Client: The target is the Bacteriophage T5 Orf172 DNA-binding domain-containing protein from Gammaproteobacteria.

Target sequence: MCMTTLPGSWIYILLSSSDYTRCKIGRTDGNPLIRFRNLRTGDPSLALHVAYYVPAKLASISKIESSIHYEFKDYRITNHEDTNSEWFRVEFEQAEMNIDYLLESFLDQELSNRSNIHLDIPTKMYESDLRDIYEPDLHDRSFAEWVLRNTEE

Starting minibinder sequence: MKRLDKEKLEEFREALIDLIKDAARQGDREGAKQFLEVLDIADAAIEAVDEDDDEEIERLRKELKEQFAGVKPPESPEMEELKDIFEEAIDD

Here is the predicted structure of the unmutated complex.
Amino acid sequence: MCMTTLPGSWIYILLSSSDYTRCKIGRTDGNPLIRFRNLRTGDPSLALHVAYYVPAKLASISKIESSIHYEFKDYRITNHEDTNSEWFRVEFEQAEMNIDYLLESFLDQELSNRSNIHLDIPTKMYESDLRDIYEPDLHDRSFAEWVLRNTEE
Amino acid sequence: MKRLDKEKLEEFREALIDLIKDAARQGDREGAKQFLEVLDIADAAIEAVDEDDDEEIERLRKELKEQFAGVKPPESPEMEELKDIFEEAIDD
Repeated sequence: MCMTTLPGSWIYILLSSSDYTRCKIGRTDGNPLIRFRNLRTGDPSLALHVAYYVPAKLASISKIESSIHYEFKDYRITNHEDTNSEWFRVEFEQAEMNIDYLLESFLDQELSNRSNIHLDIPTKMYESDLRDIYEPDLHDRSFAEWVLRNTEE
Repeated sequence: MKRLDKEKLEEFREALIDLIKDAARQGDREGAKQFLEVLDIADAAIEAVDEDDDEEIERLRKELKEQFAGVKPPESPEMEELKDIFEEAIDD
């Protein structure tokens, strides 16, 4: 499995098949597929809807995360046992649309005010795009690796 | 000696930003990076015009022409408009 760290961070949206009226909006500095699968161990109803790559050369991930949490603050689901709840009473399509707009606003602001600064762009990726980056076709690669390991006997 | 039309260069910059946003939205990372490289040079060129630095203006004009000629995006009305603005900006 490839654990390549991209220079940047990820914002991701998870949904739950048990309740489509809410979604989880979280972040990770590592592989979002691994983060998602760790969360799914405790809740099998989870699905990864989308992840947004936020390059370090665009903006602080903390500033972007704070902007997202502020935008959705009135929808935040509180749980006395969950000190880090990032669940929001908003449908995942609406959350996606709002985050799309927010990231485009950050990009537009940086491009409009920029002078001699090398930027990098944010990129929206669905689960299949993430697999192409982090886990390219494991079926084909796993078979090729099996052949290589077993032809040296 | 002025070799760049600042008003047209500003217009070029704004059109280029629109193309960068479109490329980013479509996931075309390589196209967006090519446009960003051109934008960096355009911004430096605008600053050189503001400072009336004739040597830098000429250097950046040449660099801008070279870098923009290397961009190979799909043909579109927006790209044709960008090319027209560019020609006006650099044609004394």

Consultant: All the structures and binding effects we discuss are computed predictions, not measurements.

Client: In the first trial, what does R to D at binder position 25 do to binding?

Consultant: It greatly weakens predicted binding. R25, in the binder's first helix, forms a salt bridge with target E104. Aspartate would put a negative charge opposite that acid, a plausible reason why the variant has no reliable binding pose. The starting design remains the reference, our best so far.

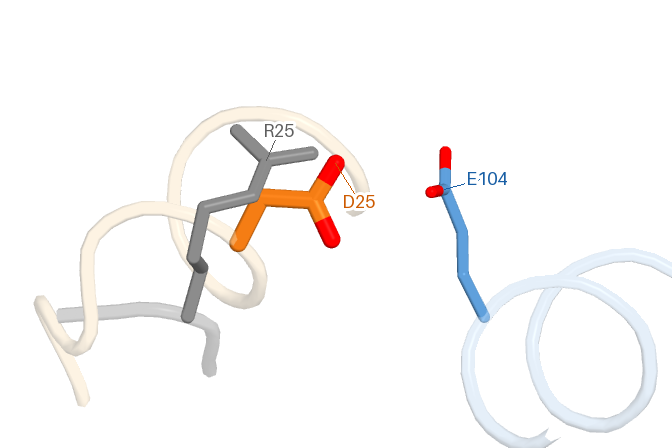
R to D at position 25 beside target E104, with the old side chain gray, the new one orange and target residues blue. The close-ups each come from a single predicted structure, whose polar contacts are dashed; the text follows the consensus of the predictions, so the two can differ.

Client: Is the variant with A to G at position 44 worth pursuing for binding?

Consultant: No, it is predicted to bind far worse. A44, in the binder's second helix, has no consistent target contact, so contacts don't explain why the pose becomes uncertain. Glycine's flexibility may destabilize the helix.

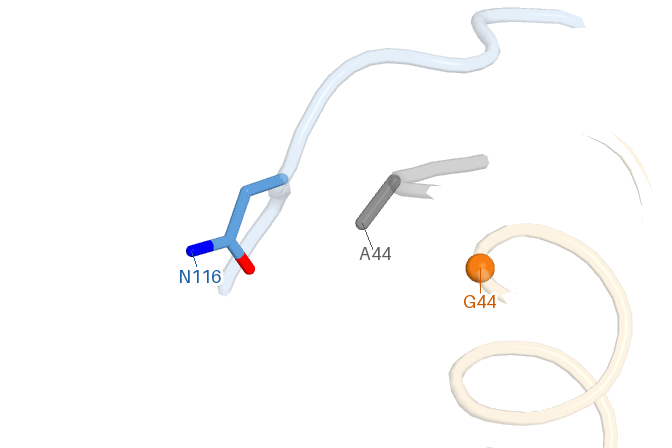
A to G at position 44, with target N116.

Client: True or false: relative to the reference, A to W at position 32 plus L to W at position 39 would favor binding.

Consultant: False; the pair is expected to strongly disfavor it. On the binder's second helix, A32 rests against target I121, and L39 just grazes target L111. Two bulky rings may not fit there, and no convincing complex emerges. Neither swap can be blamed individually.

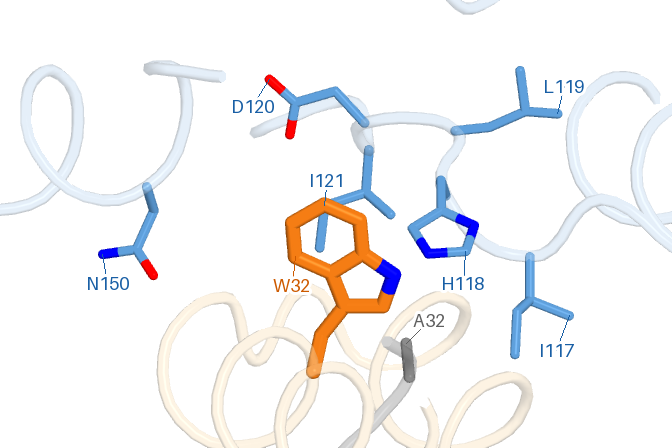
A to W at position 32, with target I117 through I121 and N150.

Client: Would R to K at position 25 hurt how this binder sticks to the target?

Consultant: Yes, it's predicted to hurt badly. Lysine keeps the charge that binder R25 uses to pair with target E104, yet the variant can't be placed reliably. Since aspartate also fares poorly, arginine's reach and its broad hydrogen-bonding tip may matter along with charge.

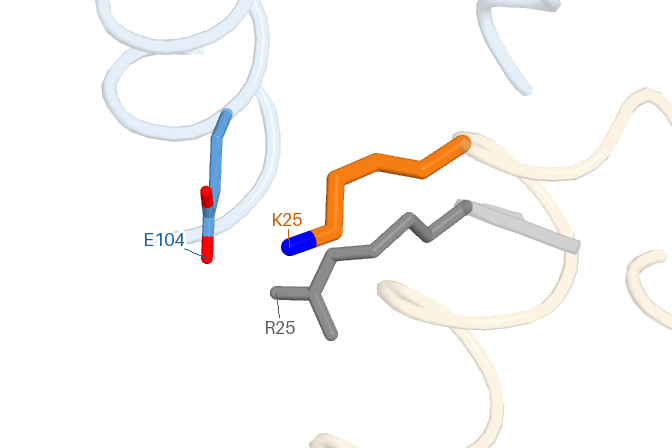
R to K at position 25, with target E104.

Client: What's the verdict on K to R at position 21?

Consultant: Unfavorable, with much weaker predicted binding. K21, in the binder's first helix, lies against target E104 and D108 and forms a salt bridge with the latter. With arginine, the docking is uncertain. Its wider tip may fit poorly between those acids.

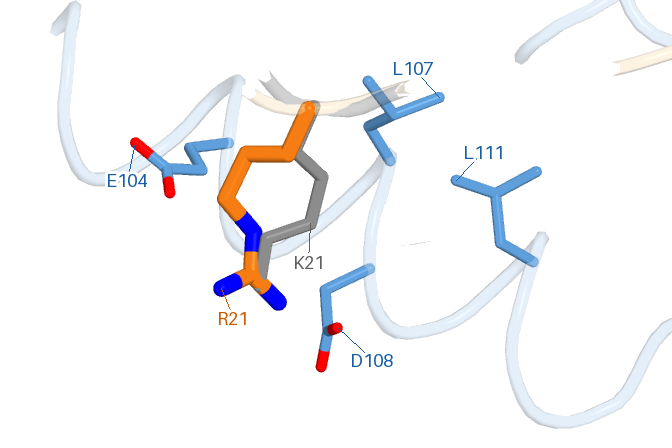
K to R at position 21, overlaid on the reference pose, with target E104, L107, D108 and L111.

Client: What does R to K at position 13, together with L to Y at position 36, do to binding?

Consultant: It sharply weakens modelled binding. Binder R13, in the first helix, hydrogen-bonds to the backbone of target L111 and S112, while binder L36, in the second, sits against target L119. The variant has no dependable pose. Lysine may miss those bonds or tyrosine may crowd its site; this trial can't separate the two.

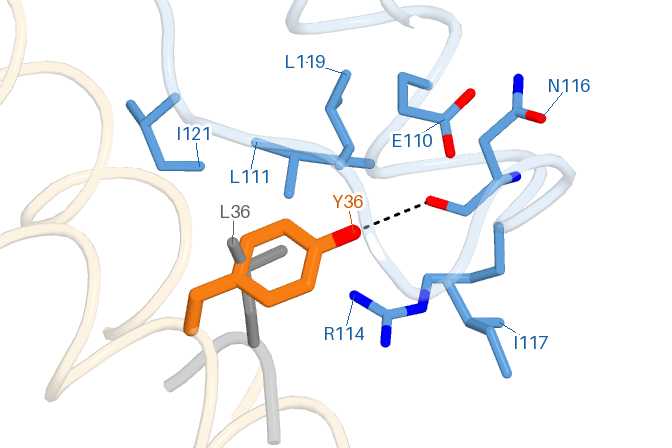
L to Y at position 36, with target residues including L111, I117, L119 and I121.

Client: Is the variant with I to Q at position 17 and L to Q at position 36 worth pursuing?

Consultant: No, it is computed to bind far worse. Binder I17, in the first helix, covers target L111, and binder L36 covers target L119. Polar glutamines probably make poor partners for those leucines, and with both swaps the binder's placement is unresolved.

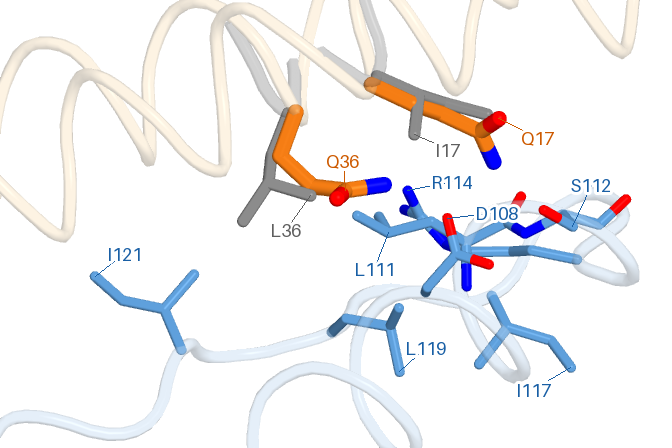
I to Q at position 17 and L to Q at position 36, overlaid on the reference pose, with target residues including L111 and L119.

Client: True or false: D to N at position 40 plus D to Q at position 43 would favor binding.

Consultant: False; predicted binding falls steeply. On the binder's second helix, D40 hydrogen-bonds to target H118, and D43 only brushes target R114. Both acids become neutral amides, and no trustworthy pose remains. Disturbing the hydrogen bond is one possible cause, but either swap could be responsible.

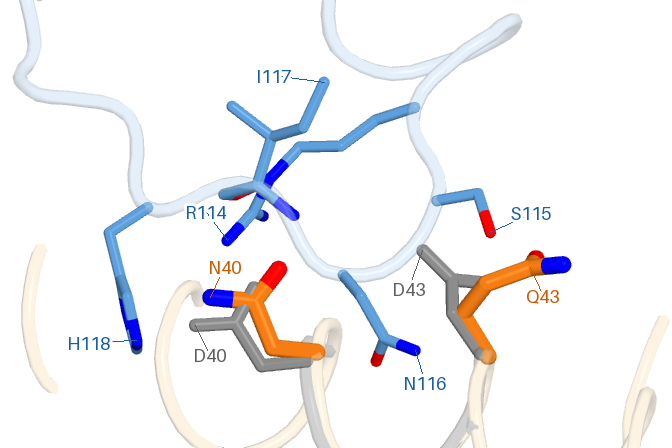
D to N at position 40 and D to Q at position 43, overlaid on the reference pose, with target R114 through H118.

Client: Would I to L at position 17 hurt how the binder sticks?

Consultant: Yes, it's predicted to hurt a great deal. Binder I17 presses against target L111, whereas the leucine variant has no clear docking position. Both side chains are hydrophobic and the same size, so isoleucine's branching near the backbone may be what fits.

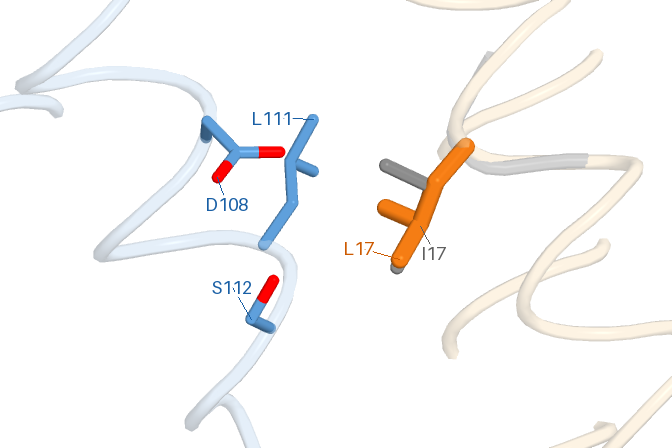
I to L at position 17, overlaid on the reference pose, with target D108, L111 and S112.

Client: What's the verdict on R to K at position 29?

Consultant: Unfavorable, with far weaker binding expected. R29, in the binder's second helix, forms a salt bridge with target D120. Lysine leaves the complex uncertain despite keeping the charge, perhaps because it is shorter and offers fewer hydrogen bonds.

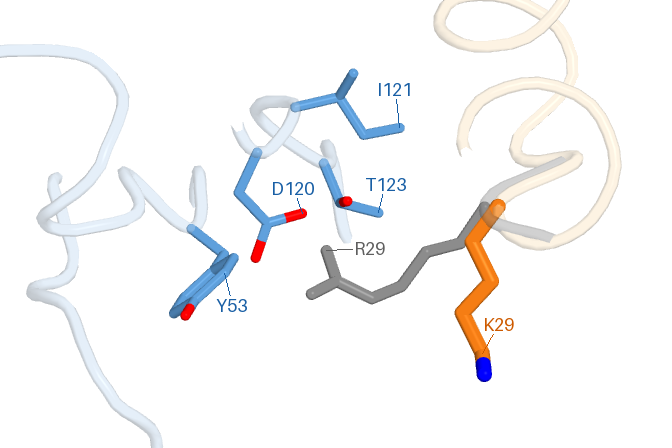
R to K at position 29, overlaid on the reference pose, with target Y53, D120, I121 and T123.

Client: What does I to L at position 20 do to binding?

Consultant: It weakens predicted binding severely. I20, a helical turn from I17 on the binder, also touches target L111, and again leucine yields no reliable pose. That suggests the packing around this target residue depends on shape as well as hydrophobicity.

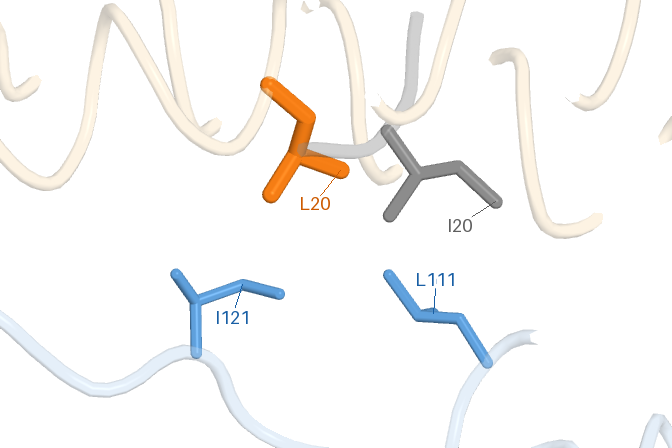
I to L at position 20, with target L111 and I121.

Client: Is the variant with E to R at position 30 worth pursuing?

Consultant: Yes, it is predicted to bind better, and it becomes the reference. Neither residue at this second-helix position keeps a target contact, so contacts don't explain the gain. A more positive binder surface might suit target acids such as D120 from a distance.

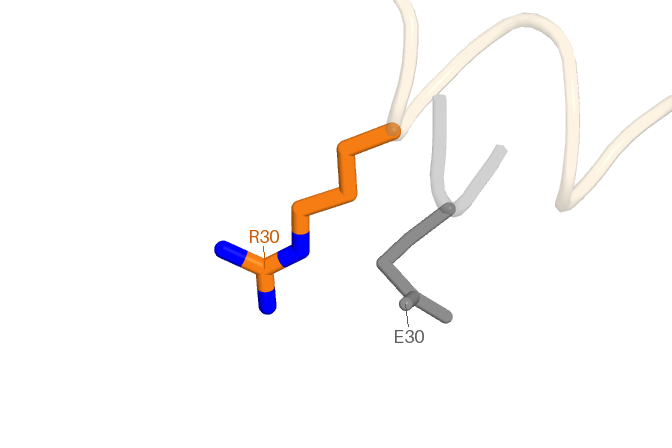
E to R at position 30, with no target residue near enough to be drawn.

Client: True or false: relative to the reference, K to L at position 33 would favor binding.

Consultant: False; computed binding is about the same. K33, in the binder's second helix, has a salt bridge with target D120 in the reference, while leucine makes no lasting contact. That bridge seems dispensable, possibly because binder R29 pairs with the same acid. The reference keeps K33.

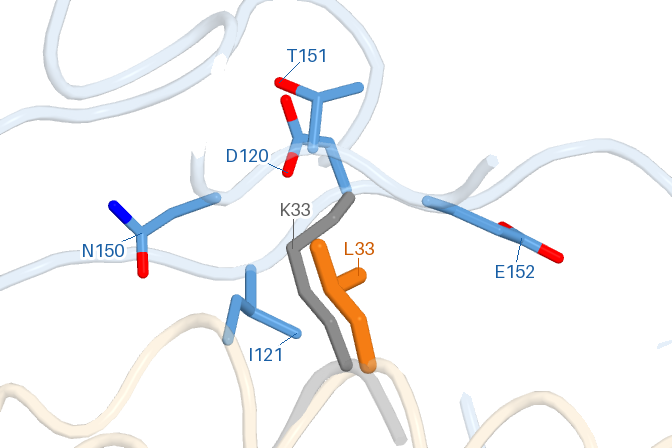
K to L at position 33, with target D120, I121, N150, T151 and E152.

Client: Would L to M at position 4, with E to D at position 47, hurt how the binder sticks?

Consultant: No, it's actually predicted to help, and both swaps join the reference. Binder position 4, in a loop, has no regular target contact either way. In the binder's second helix, D47 lightly touches target R114, where E47 has no stable contact. Binder K21 also gains a salt bridge with target E104. These changes may contribute, but neither swap can take sole credit.

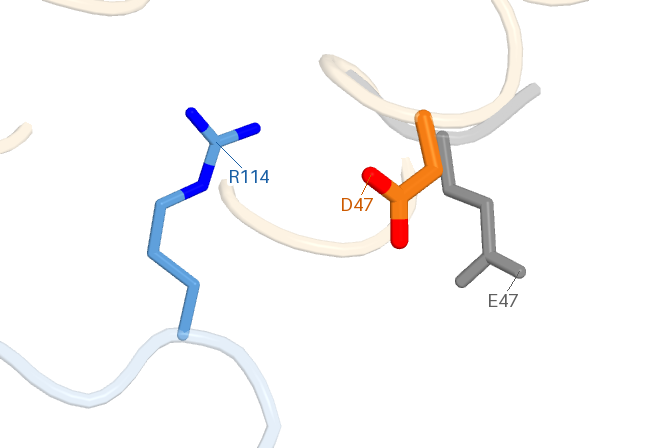
E to D at position 47, with target R114.

Client: What's the verdict on I to H at position 20 with R to A at position 25?

Consultant: Unfavorable, with much weaker modelled binding. Histidine puts a polar ring where binder I20 meets target L111, and alanine cannot replace the salt bridge from binder R25 to target E104. Either could explain why the variant lacks a credible pose.

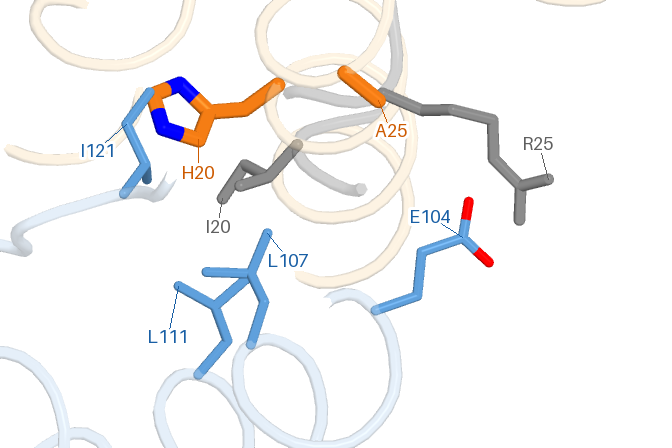
I to H at position 20 and R to A at position 25, with target E104, L107, L111 and I121.

Client: What does D to N at position 43 do to binding?

Consultant: It greatly strengthens predicted binding, making this the new reference. Binder D43 only skims target R114, whereas N43 settles against it. Binder R13, A24 and D40 gain packing with target S112, I121 and I117, respectively. A close approach between the positive charges of binder R13 and target R114 disappears, as does the bridge from binder K21 to target E104.

Removing an acid beside an arginine is a surprising way to improve, so the benefit may come from a better overall fit. The earlier trial with glutamine here differs in side-chain length, in its reference and in also changing position 40.

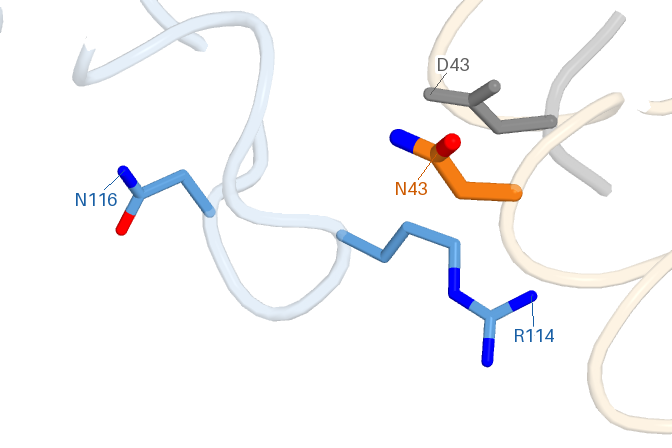
D to N at position 43, with target R114 and N116.

Client: True or false: relative to the reference, R to K at position 13 on its own would favor binding.

Consultant: False; it is predicted to disfavor binding heavily. Binder R13 hydrogen-bonds to the backbone of target L111 and S112 and lies against target S112 and R114. Lysine loses those contacts and puts its positive charge near that of R114. Binder D40 also loses its bond to the backbone of target H118, and binder I46 its packing with target R114. Arginine's tip probably anchors this part of the interface.

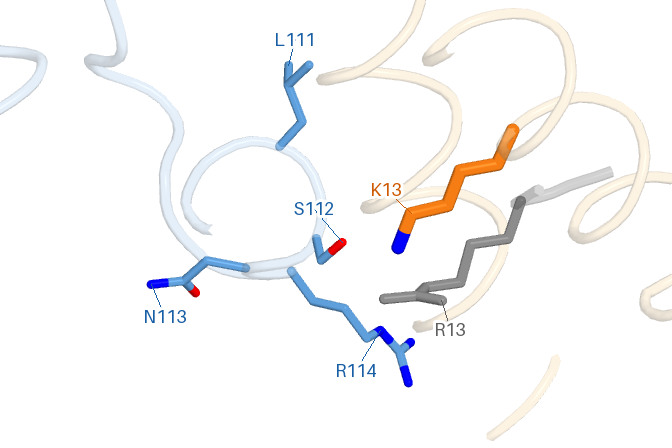
R to K at position 13, with target L111, S112, N113 and R114.

Client: Which design comes out best overall?

Consultant: The one carrying L to M at position 4, E to R at position 30, D to N at position 43 and E to D at position 47. It is predicted to bind far better than the start, and its interface is modelled with confidence.

Final sequence: MKRMDKEKLEEFREALIDLIKDAARQGDRRGAKQFLEVLDIANAAIDAVDEDDDEEIERLRKELKEQFAGVKPPESPEMEELKDIFEEAIDD

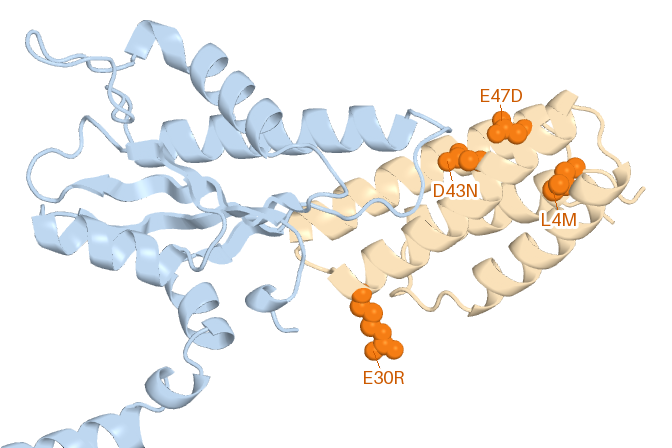
The whole final complex, with the target pale blue, the binder pale orange and the side chains that differ from the start as orange spheres.

Client: So what does this target want from a binder?

Consultant: The predictions favor a closely fitted hydrophobic center: binder I17 and I20 on target L111, binder L36 on target L119, and the small binder A24 and A32 on target I121.

Around it, they favor particular positive side chains. Binder K21 and R25 pair with target D108 and E104, respectively. Binder R29 pairs with target D120 and hydrogen-bonds to target T123 and the I121 backbone, while binder R13 holds the backbone of target L111 and S112.

In the final model, target R114 is surrounded by salt bridges from binder E10, D47 and D50 and packing from binder N43 and I46, with neutral asparagine preferred over aspartate at 43. Nearby, binder D40 bonds to the backbone of target H118.

The predictions argue against treating similar residues as interchangeable: avoid lysine at binder positions 13, 25 and 29, arginine at 21, and leucine at 17 and 20. They also disfavor aspartate at 25, glycine in the helix at 44 and, judging only from paired swaps, bulky or polar replacements in the hydrophobic center.